# Side-chain replacements in a minibinder against a Bacteroidota phage envelope protein

This site on a phage envelope protein from Bacteroidota posed a mixed chemical problem: aromatic and aliphatic side chains lay beside polar groups and loop backbone, which give up hydrogen bonds to water when covered. The starting binder was a helical protein of 78 residues. All structures and effects on binding came from computation, and none was measured.

Target sequence: MFTIEAIKAAHAKVKSGADFPAYIRDLKNLGVGYYETWVTDGHTDYYGAGEEKQVAVAQYGPLDIAATANVTAFAQRLREHQQGATDYLTFCGHCAEHGVEKWVVCLDKMTCTYYDTAGNELLQEKVPDVMV

Starting binder: MKLFGLEIKDEEMYEFLKNLEKILEKLGLSEEDKKLVLKDFKEKYEEYGPSFVFLFLFFLEQFFGKDYFKEYVKRRKQ

Predicted complex (target, then binder):
Amino acid sequence: MFTIEAIKAAHAKVKSGADFPAYIRDLKNLGVGYYETWVTDGHTDYYGAGEEKQVAVAQYGPLDIAATANVTAFAQRLREHQQGATDYLTFCGHCAEHGVEKWVVCLDKMTCTYYDTAGNELLQEKVPDVMV
Amino acid sequence: MKLFGLEIKDEEMYEFLKNLEKILEKLGLSEEDKKLVLKDFKEKYEEYGPSFVFLFLFFLEQFFGKDYFKEYVKRRKQ
Repeated sequence: MFTIEAIKAAHAKVKSGADFPAYIRDLKNLGVGYYETWVTDGHTDYYGAGEEKQVAVAQYGPLDIAATANVTAFAQRLREHQQGATDYLTFCGHCAEHGVEKWVVCLDKMTCTYYDTAGNELLQEKVPDVMV
Repeated sequence: MKLFGLEIKDEEMYEFLKNLEKILEKLGLSEEDKKLVLKDFKEKYEEYGPSFVFLFLFFLEQFFGKDYFKEYVKRRKQ
């Protein structure tokens, strides 16, 4: 259904926030249902119906993910990042420190869900103002 | 409230943009480029609300590489 080249083409069209709603529509039209970003090195996997693609772009060196999650500490760090108080690499370090292994963006529901190393859902954020 | 000559009345938006400016300064963006980014993010915050801005910021962080705000400015000026 979709290829990595098609996803990269959609990324390349985004020049500002004005293009972001169209990007979301492009991913949906390509058949992407959700994507996962892995905290250990920042790479992202894209998923559709019965098809799996991987954009293996390591953005930083491997981080060790804490085996035991600390949801309360993570939630505080997430709020700090959402308020602009930390940069991305710092936030990823906080994720690793507090046991977050990946987050998943579901395009159908417009949610971002954070998981520990055992696959438990730690936290889910709803994005209610994004229209598709 | 004022930030980089931008009039801001929403306290939550002001705090977000103030924190964003500190990140842009740490990354070494020029005063002109910081103002460009802050203006864009203010407009999207006003148009779509904070949840959209967070998801869009997350997109930039994940897909524009290590220096994502420098890449943002580069593309924005194309």

1. L55P replaced a leucine in binder helix 3 that rested on target F20 and V127. For this variant, predicted affinity declined sharply, and leucine stayed. The binder could not be placed reliably. Proline lacks a backbone NH and probably disturbed the helix while removing nonpolar contact.

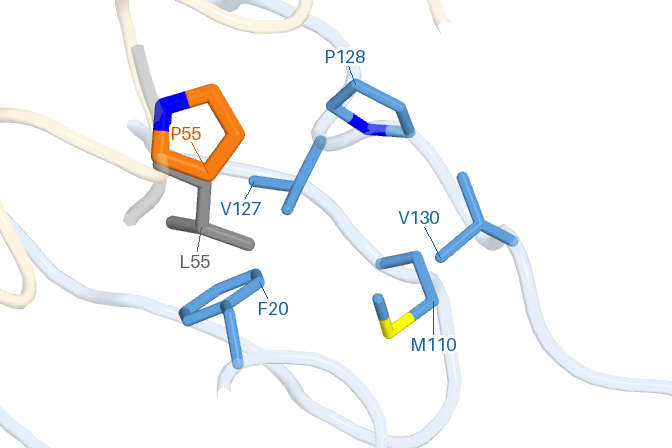
Binder L55P, with the old side chain in gray, the new in orange, and target F20, M110, V127, P128 and V130 in blue. In every panel, a dashed line is a polar contact in that particular model; the text follows the consensus of the predictions, so the two can differ.

2. F56W enlarged a helix 3 ring lying against target S16, G17 and F20. Predicted affinity for the target worsened, and phenylalanine stayed. No dependable bound arrangement emerged, but the indole may have been too bulky so near the target backbone.

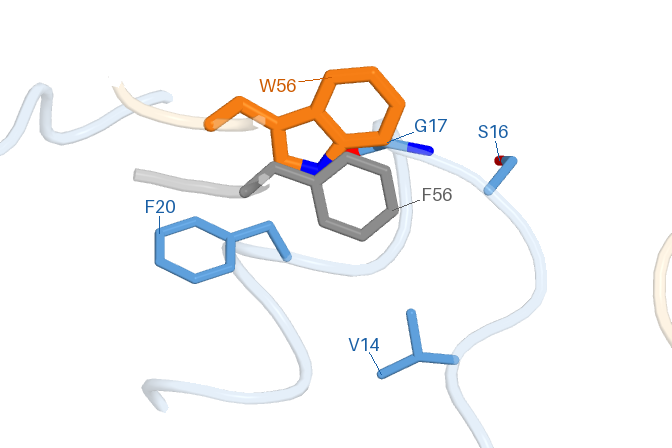
Binder F56W with target V14, S16, G17 and F20.

3. I23Q replaced a helix 1 isoleucine that only grazed target G84 and T86. It yielded a much tighter predicted binder, which became the best design so far. Glutamine hydrogen-bonded to the backbone of both residues and leaned on target D87. Elsewhere, binder Q62 gained a hydrogen bond to target W103, and binder Y68 one to the backbone of target Y88. The amide probably satisfied loop groups that a hydrocarbon could not.

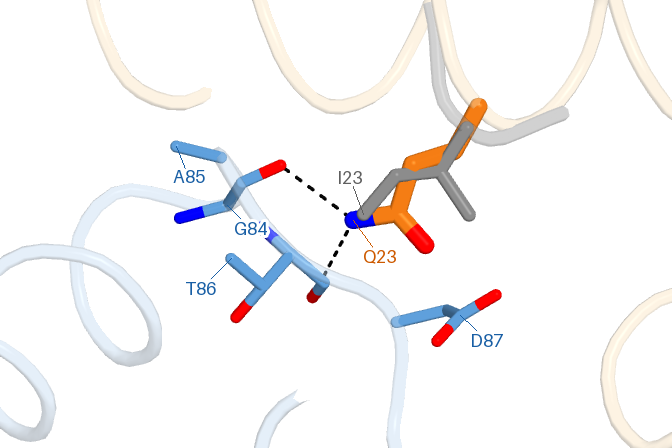
Binder I23Q with target G84, A85, T86 and D87.

4. Q23M, F52V and F63V came together. Binder Q23 had bonded to the target loop; in helix 3, F52 had touched target F20, P21 and V130, and F63 target H11, Y35, T44 and Y46. The interface was predicted to be far less stable, and the variant was dropped. M23 touched T86 and D87 without hydrogen bonds, V52 met P128 and V130, and V63 met target H11, V14 and Y23. Lost bonds and reduced aromatic surface could both have contributed.

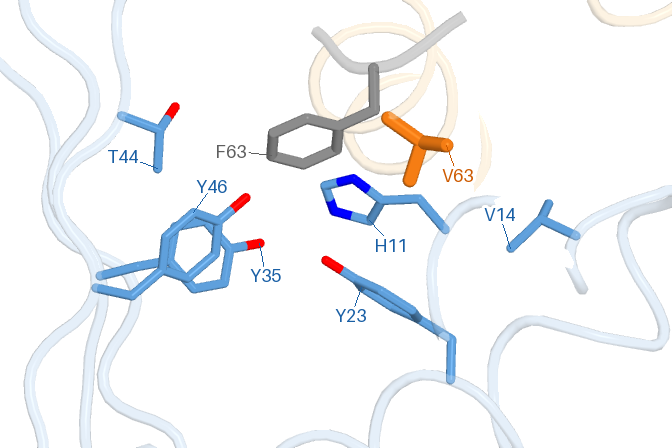
Binder F63V with target H11, V14, Y23, Y35, T44 and Y46.

5. Q23K, F54W and Q62H changed the loop-binding glutamine and two helix 3 residues. Binder F54 had rested on target Q82, while Q62 had hydrogen-bonded to target T37, W103 and Q59 and touched Y88. Predicted binding was weaker, and the set was discarded. K23 kept both loop bonds, W54 bonded to the Q82 backbone, and H62 bonded to target T44 and Q59 but left T37, Y88 and W103. This variant alone could not assign the cost.

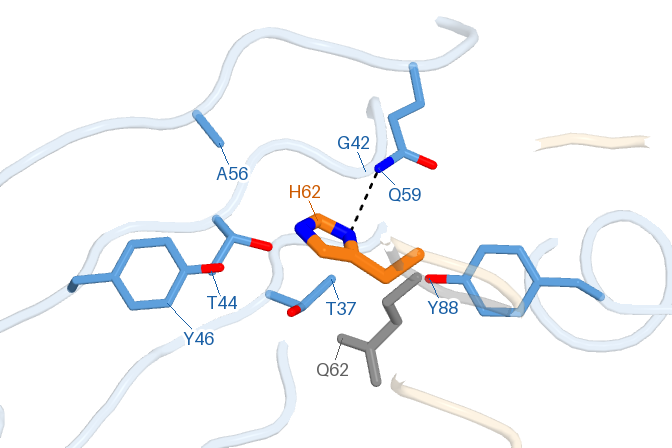
Binder Q62H with target residues including T37, T44, Q59 and Y88.

6. Q23K alone replaced the glutamine bonded to target G84 and T86. Predicted binding to the target rose, giving a new best design so far. Lysine kept both backbone bonds, and its charge may have suited the carbonyls and nearby target D87. Binder Y48 reached target V130, L55 reached V105, and S51 bonded to the K126 backbone, although some other packing was lost. The previous decline therefore seemed to involve F54W, Q62H or both.

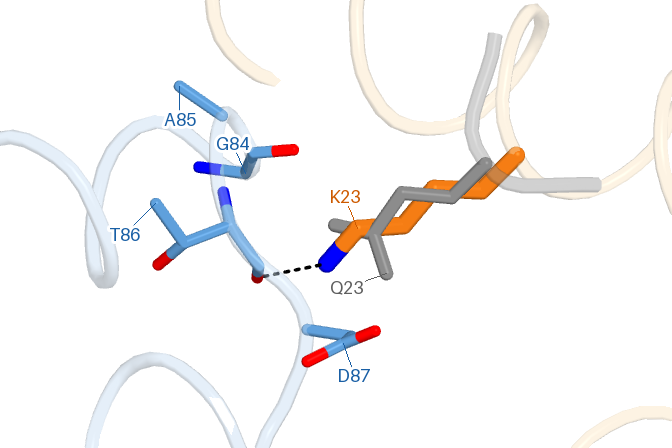
Binder Q23K with target G84, A85, T86 and D87.

7. N19Q, L55A and Y72M spanned helices 1, 3 and 4. Binder N19 had bonded to the target Q83 backbone, L55 had touched target F20, V105 and V127, and Y72 had rested on target S16. For this variant, predicted affinity declined steeply, and none was kept. Q19 lost the bond, A55 reached only F20, and M72 merely brushed target K15. An underfilled nonpolar patch was one plausible cause, inseparable from the other losses.

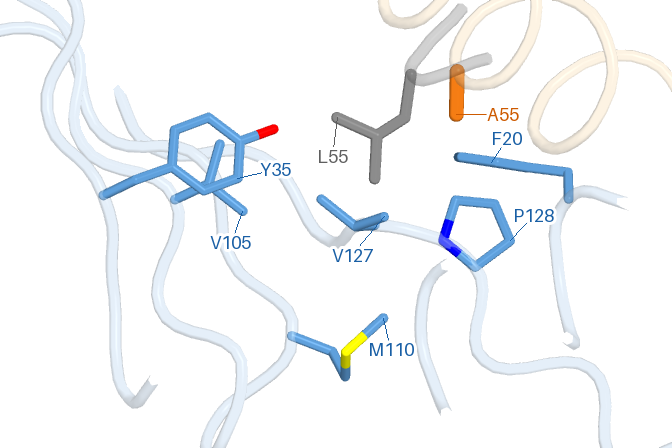
Binder L55A with target residues including F20, V105 and V127.

8. F58N replaced a helix 3 ring nestled against target Y88, F91 and W103. Predicted affinity for the target worsened greatly, and phenylalanine stayed. Asparagine bonded to target H81 and still touched Y88, but lost F91 and W103, while binder E61 lost its own H81 bond. A small amide was probably a poor substitute among aromatic rings.

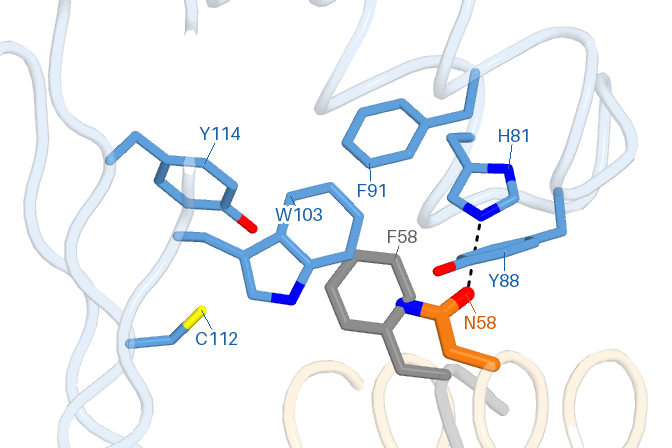
Binder F58N with target residues including H81, Y88, F91 and W103.

9. R75N shortened a helix 4 residue that bonded to the backbone of target H11 and V14 and lay against K15. It yielded a much looser predicted binder and was dropped. Asparagine retained only the K15 contact, apparently lacking the reach to donate hydrogen bonds to those carbonyls.

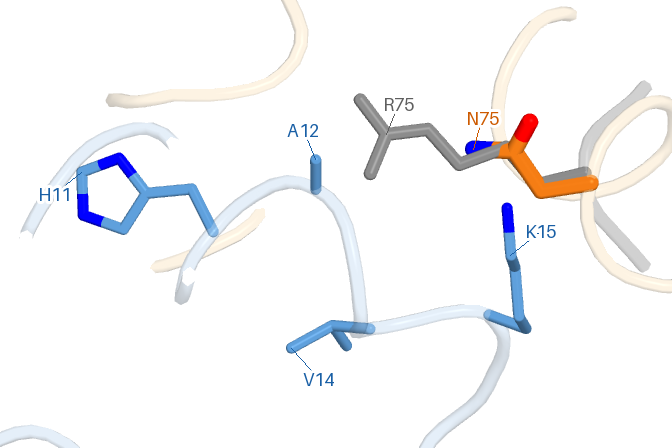
Binder R75N with target H11, A12, V14 and K15.

10. E15Y replaced a helix 1 glutamate in glancing contact with target Q83. The modelled interface was about as stable as before, and glutamate was retained. Tyrosine also only skimmed Q83, suggesting that this position was too peripheral for the exchange to matter.

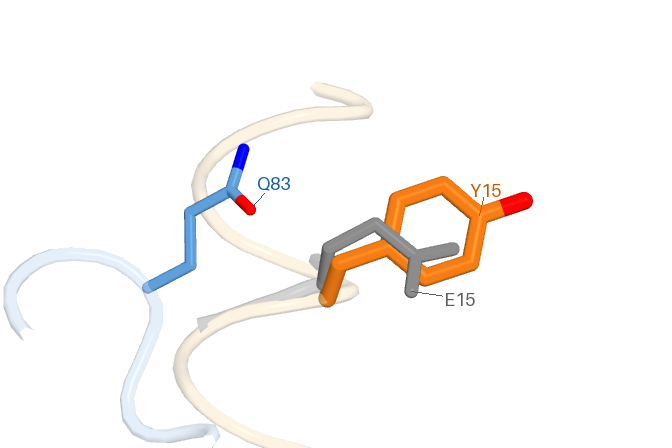
Binder E15Y with target Q83.

11. F16L, Y45W and F63E came together. By then, binder F16 in helix 1 touched target Q83, Y45 in helix 2 had no persistent target contact, and F63 touched only target H11. Predicted binding was stronger, and all three entered the best design so far. L16 kept Q83, W45 still lacked a steady partner, and E63 added a hydrogen bond to H11. The carboxylate-histidine pairing was a plausible contributor, but no variant isolated it.

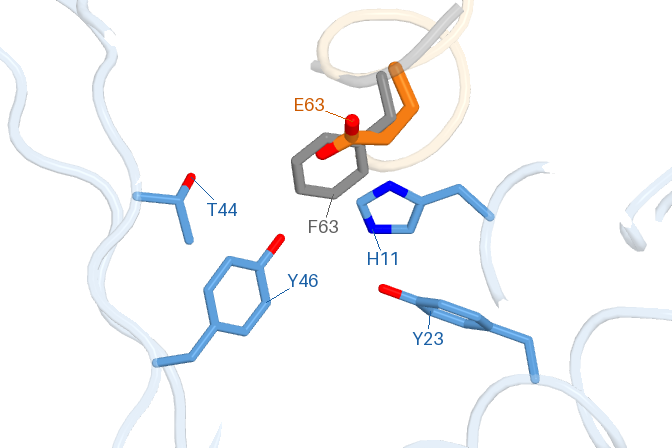
Binder F63E with target H11, Y23, T44 and Y46.

12. K23Q, F54P and L55F replaced the lysine bonded to target G84 and T86, the ring on target Q82, and the leucine on target F20, V105 and V127. Predicted binding to the target dropped sharply, and the variant was set aside. Q23 kept both bonds and P54 still met Q82, but F55 touched only V127 and P128, and binder S51 lost target K126 and V127. Helix strain or a poorly fitting ring could have contributed, as could the lost charge.

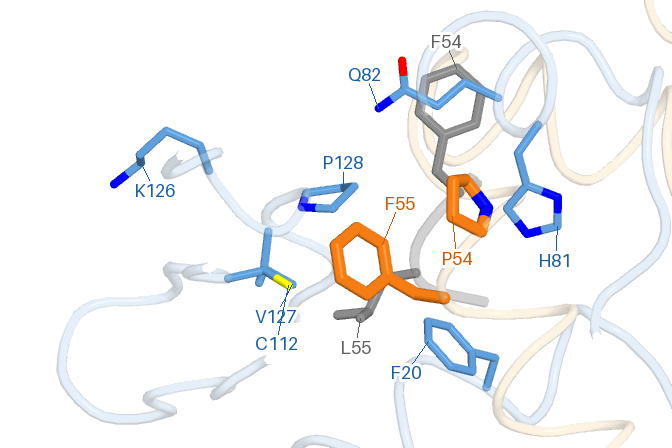
Binder L55F and F54P with target residues including F20, Q82, K126, V127 and P128.

13. K23Q alone removed the lysine bonded to the backbone of target G84 and T86. For this variant, predicted affinity declined, and lysine stayed. Glutamine bonded only to G84 here. Since it had made both bonds in other variants, lysine's charge or reach seemed a more consistent explanation than the missing bond.

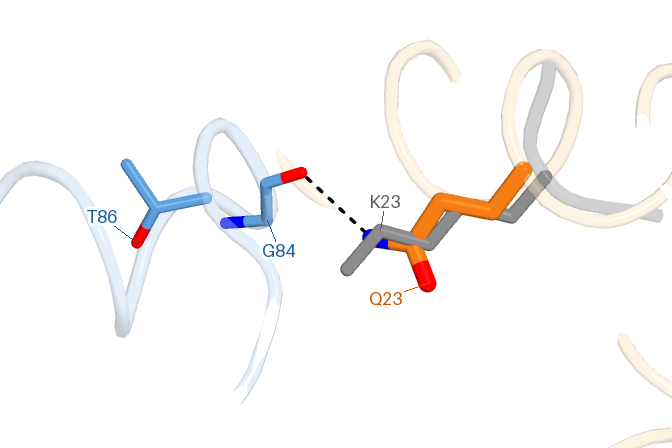
Binder K23Q with target G84 and T86.

14. F52Y added a hydroxyl to the helix 3 ring against target F20, P21 and V130. Predicted affinity for the target worsened, and phenylalanine stayed. Tyrosine kept those contacts and bonded to the backbone of target G17, so the contacts did not explain the loss. Stripping water from the hydroxyl may have cost more than the bond returned.

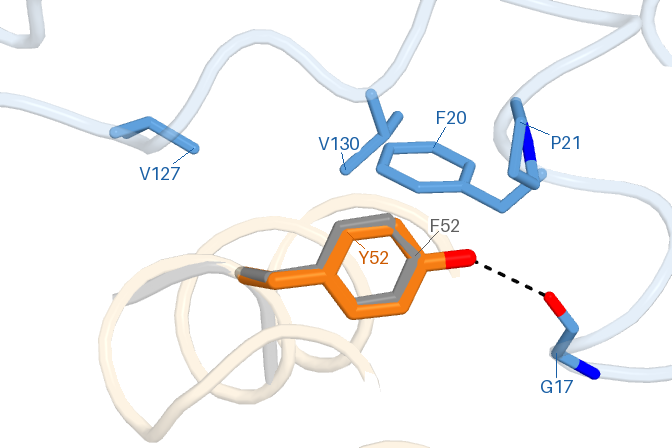
Binder F52Y with target G17, F20, P21, V127 and V130.

15. F54P alone replaced the helix 3 ring resting on target Q82. It yielded a far looser predicted binder and was discarded. No reliable placement on the target was found. As at neighbouring position 55, proline probably distorted the helix carrying much of the interface.

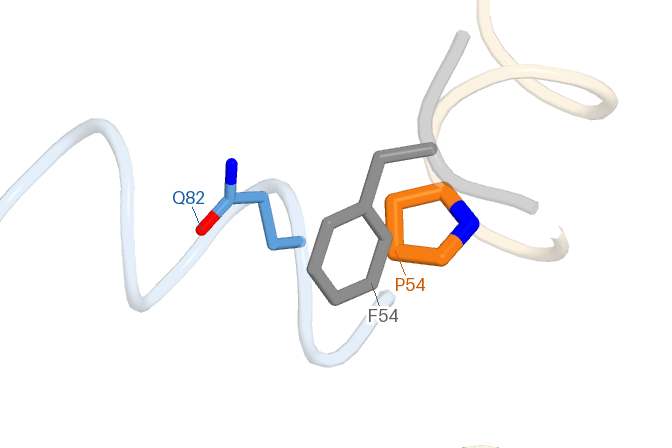
Binder F54P with target Q82.

16. K44D reversed the charge of a helix 2 residue lying against target G17 and A18. The modelled interface was about as stable as before, and lysine was retained. Aspartate touched only G17, which binder F52 now also reached. Neither side chain had a charged target partner, which may explain the tolerance.

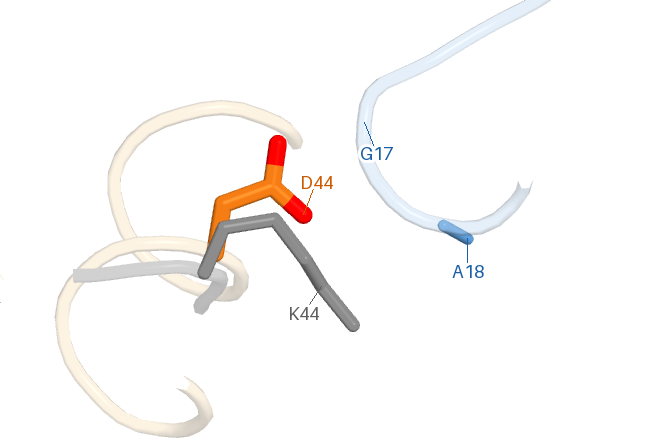
Binder K44D with target G17 and A18.

The best design overall was variant 11, carrying F16L, I23K, Y45W and F63E relative to the start. Its interface was confidently modelled, and its predicted binding was far stronger than the starting binder's.

Final binder: MKLFGLEIKDEEMYELLKNLEKKLEKLGLSEEDKKLVLKDFKEKWEEYGPSFVFLFLFFLEQEFGKDYFKEYVKRRKQ

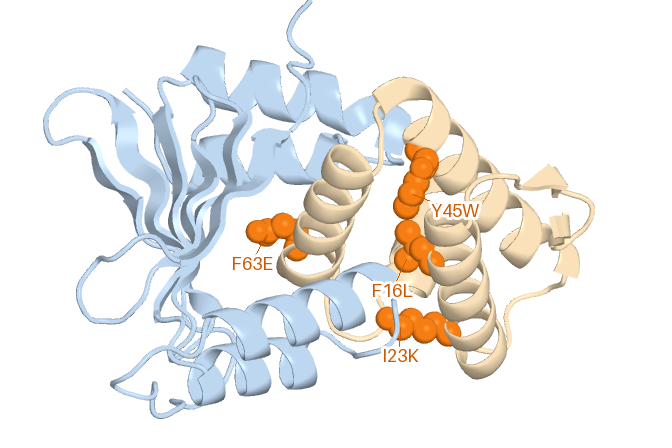
The final complex, with the target in pale blue, the binder in pale orange, and side chains differing from the start as orange spheres.

The predictions favored an unbroken binder helix 3 with a fitted nonpolar face: F52, L55 and F56 around target F20, and F58 against target Y88, F91 and W103. Binder F59 shared this face but was never varied. At the edges, they favored long hydrogen-bond donors reaching target backbone: lysine at binder position 23, ahead of glutamine and well ahead of isoleucine, and arginine at 75. Binder N19, S51, E61, Q62 and E63 supplied further hydrogen bonds whose individual worth was not isolated, while positions 15 and 44 tolerated the replacements tried. The predictions disfavored proline at 54 or 55, a short amide at 58 or 75, tryptophan at 56 and tyrosine at 52, even where a new hydrogen bond appeared.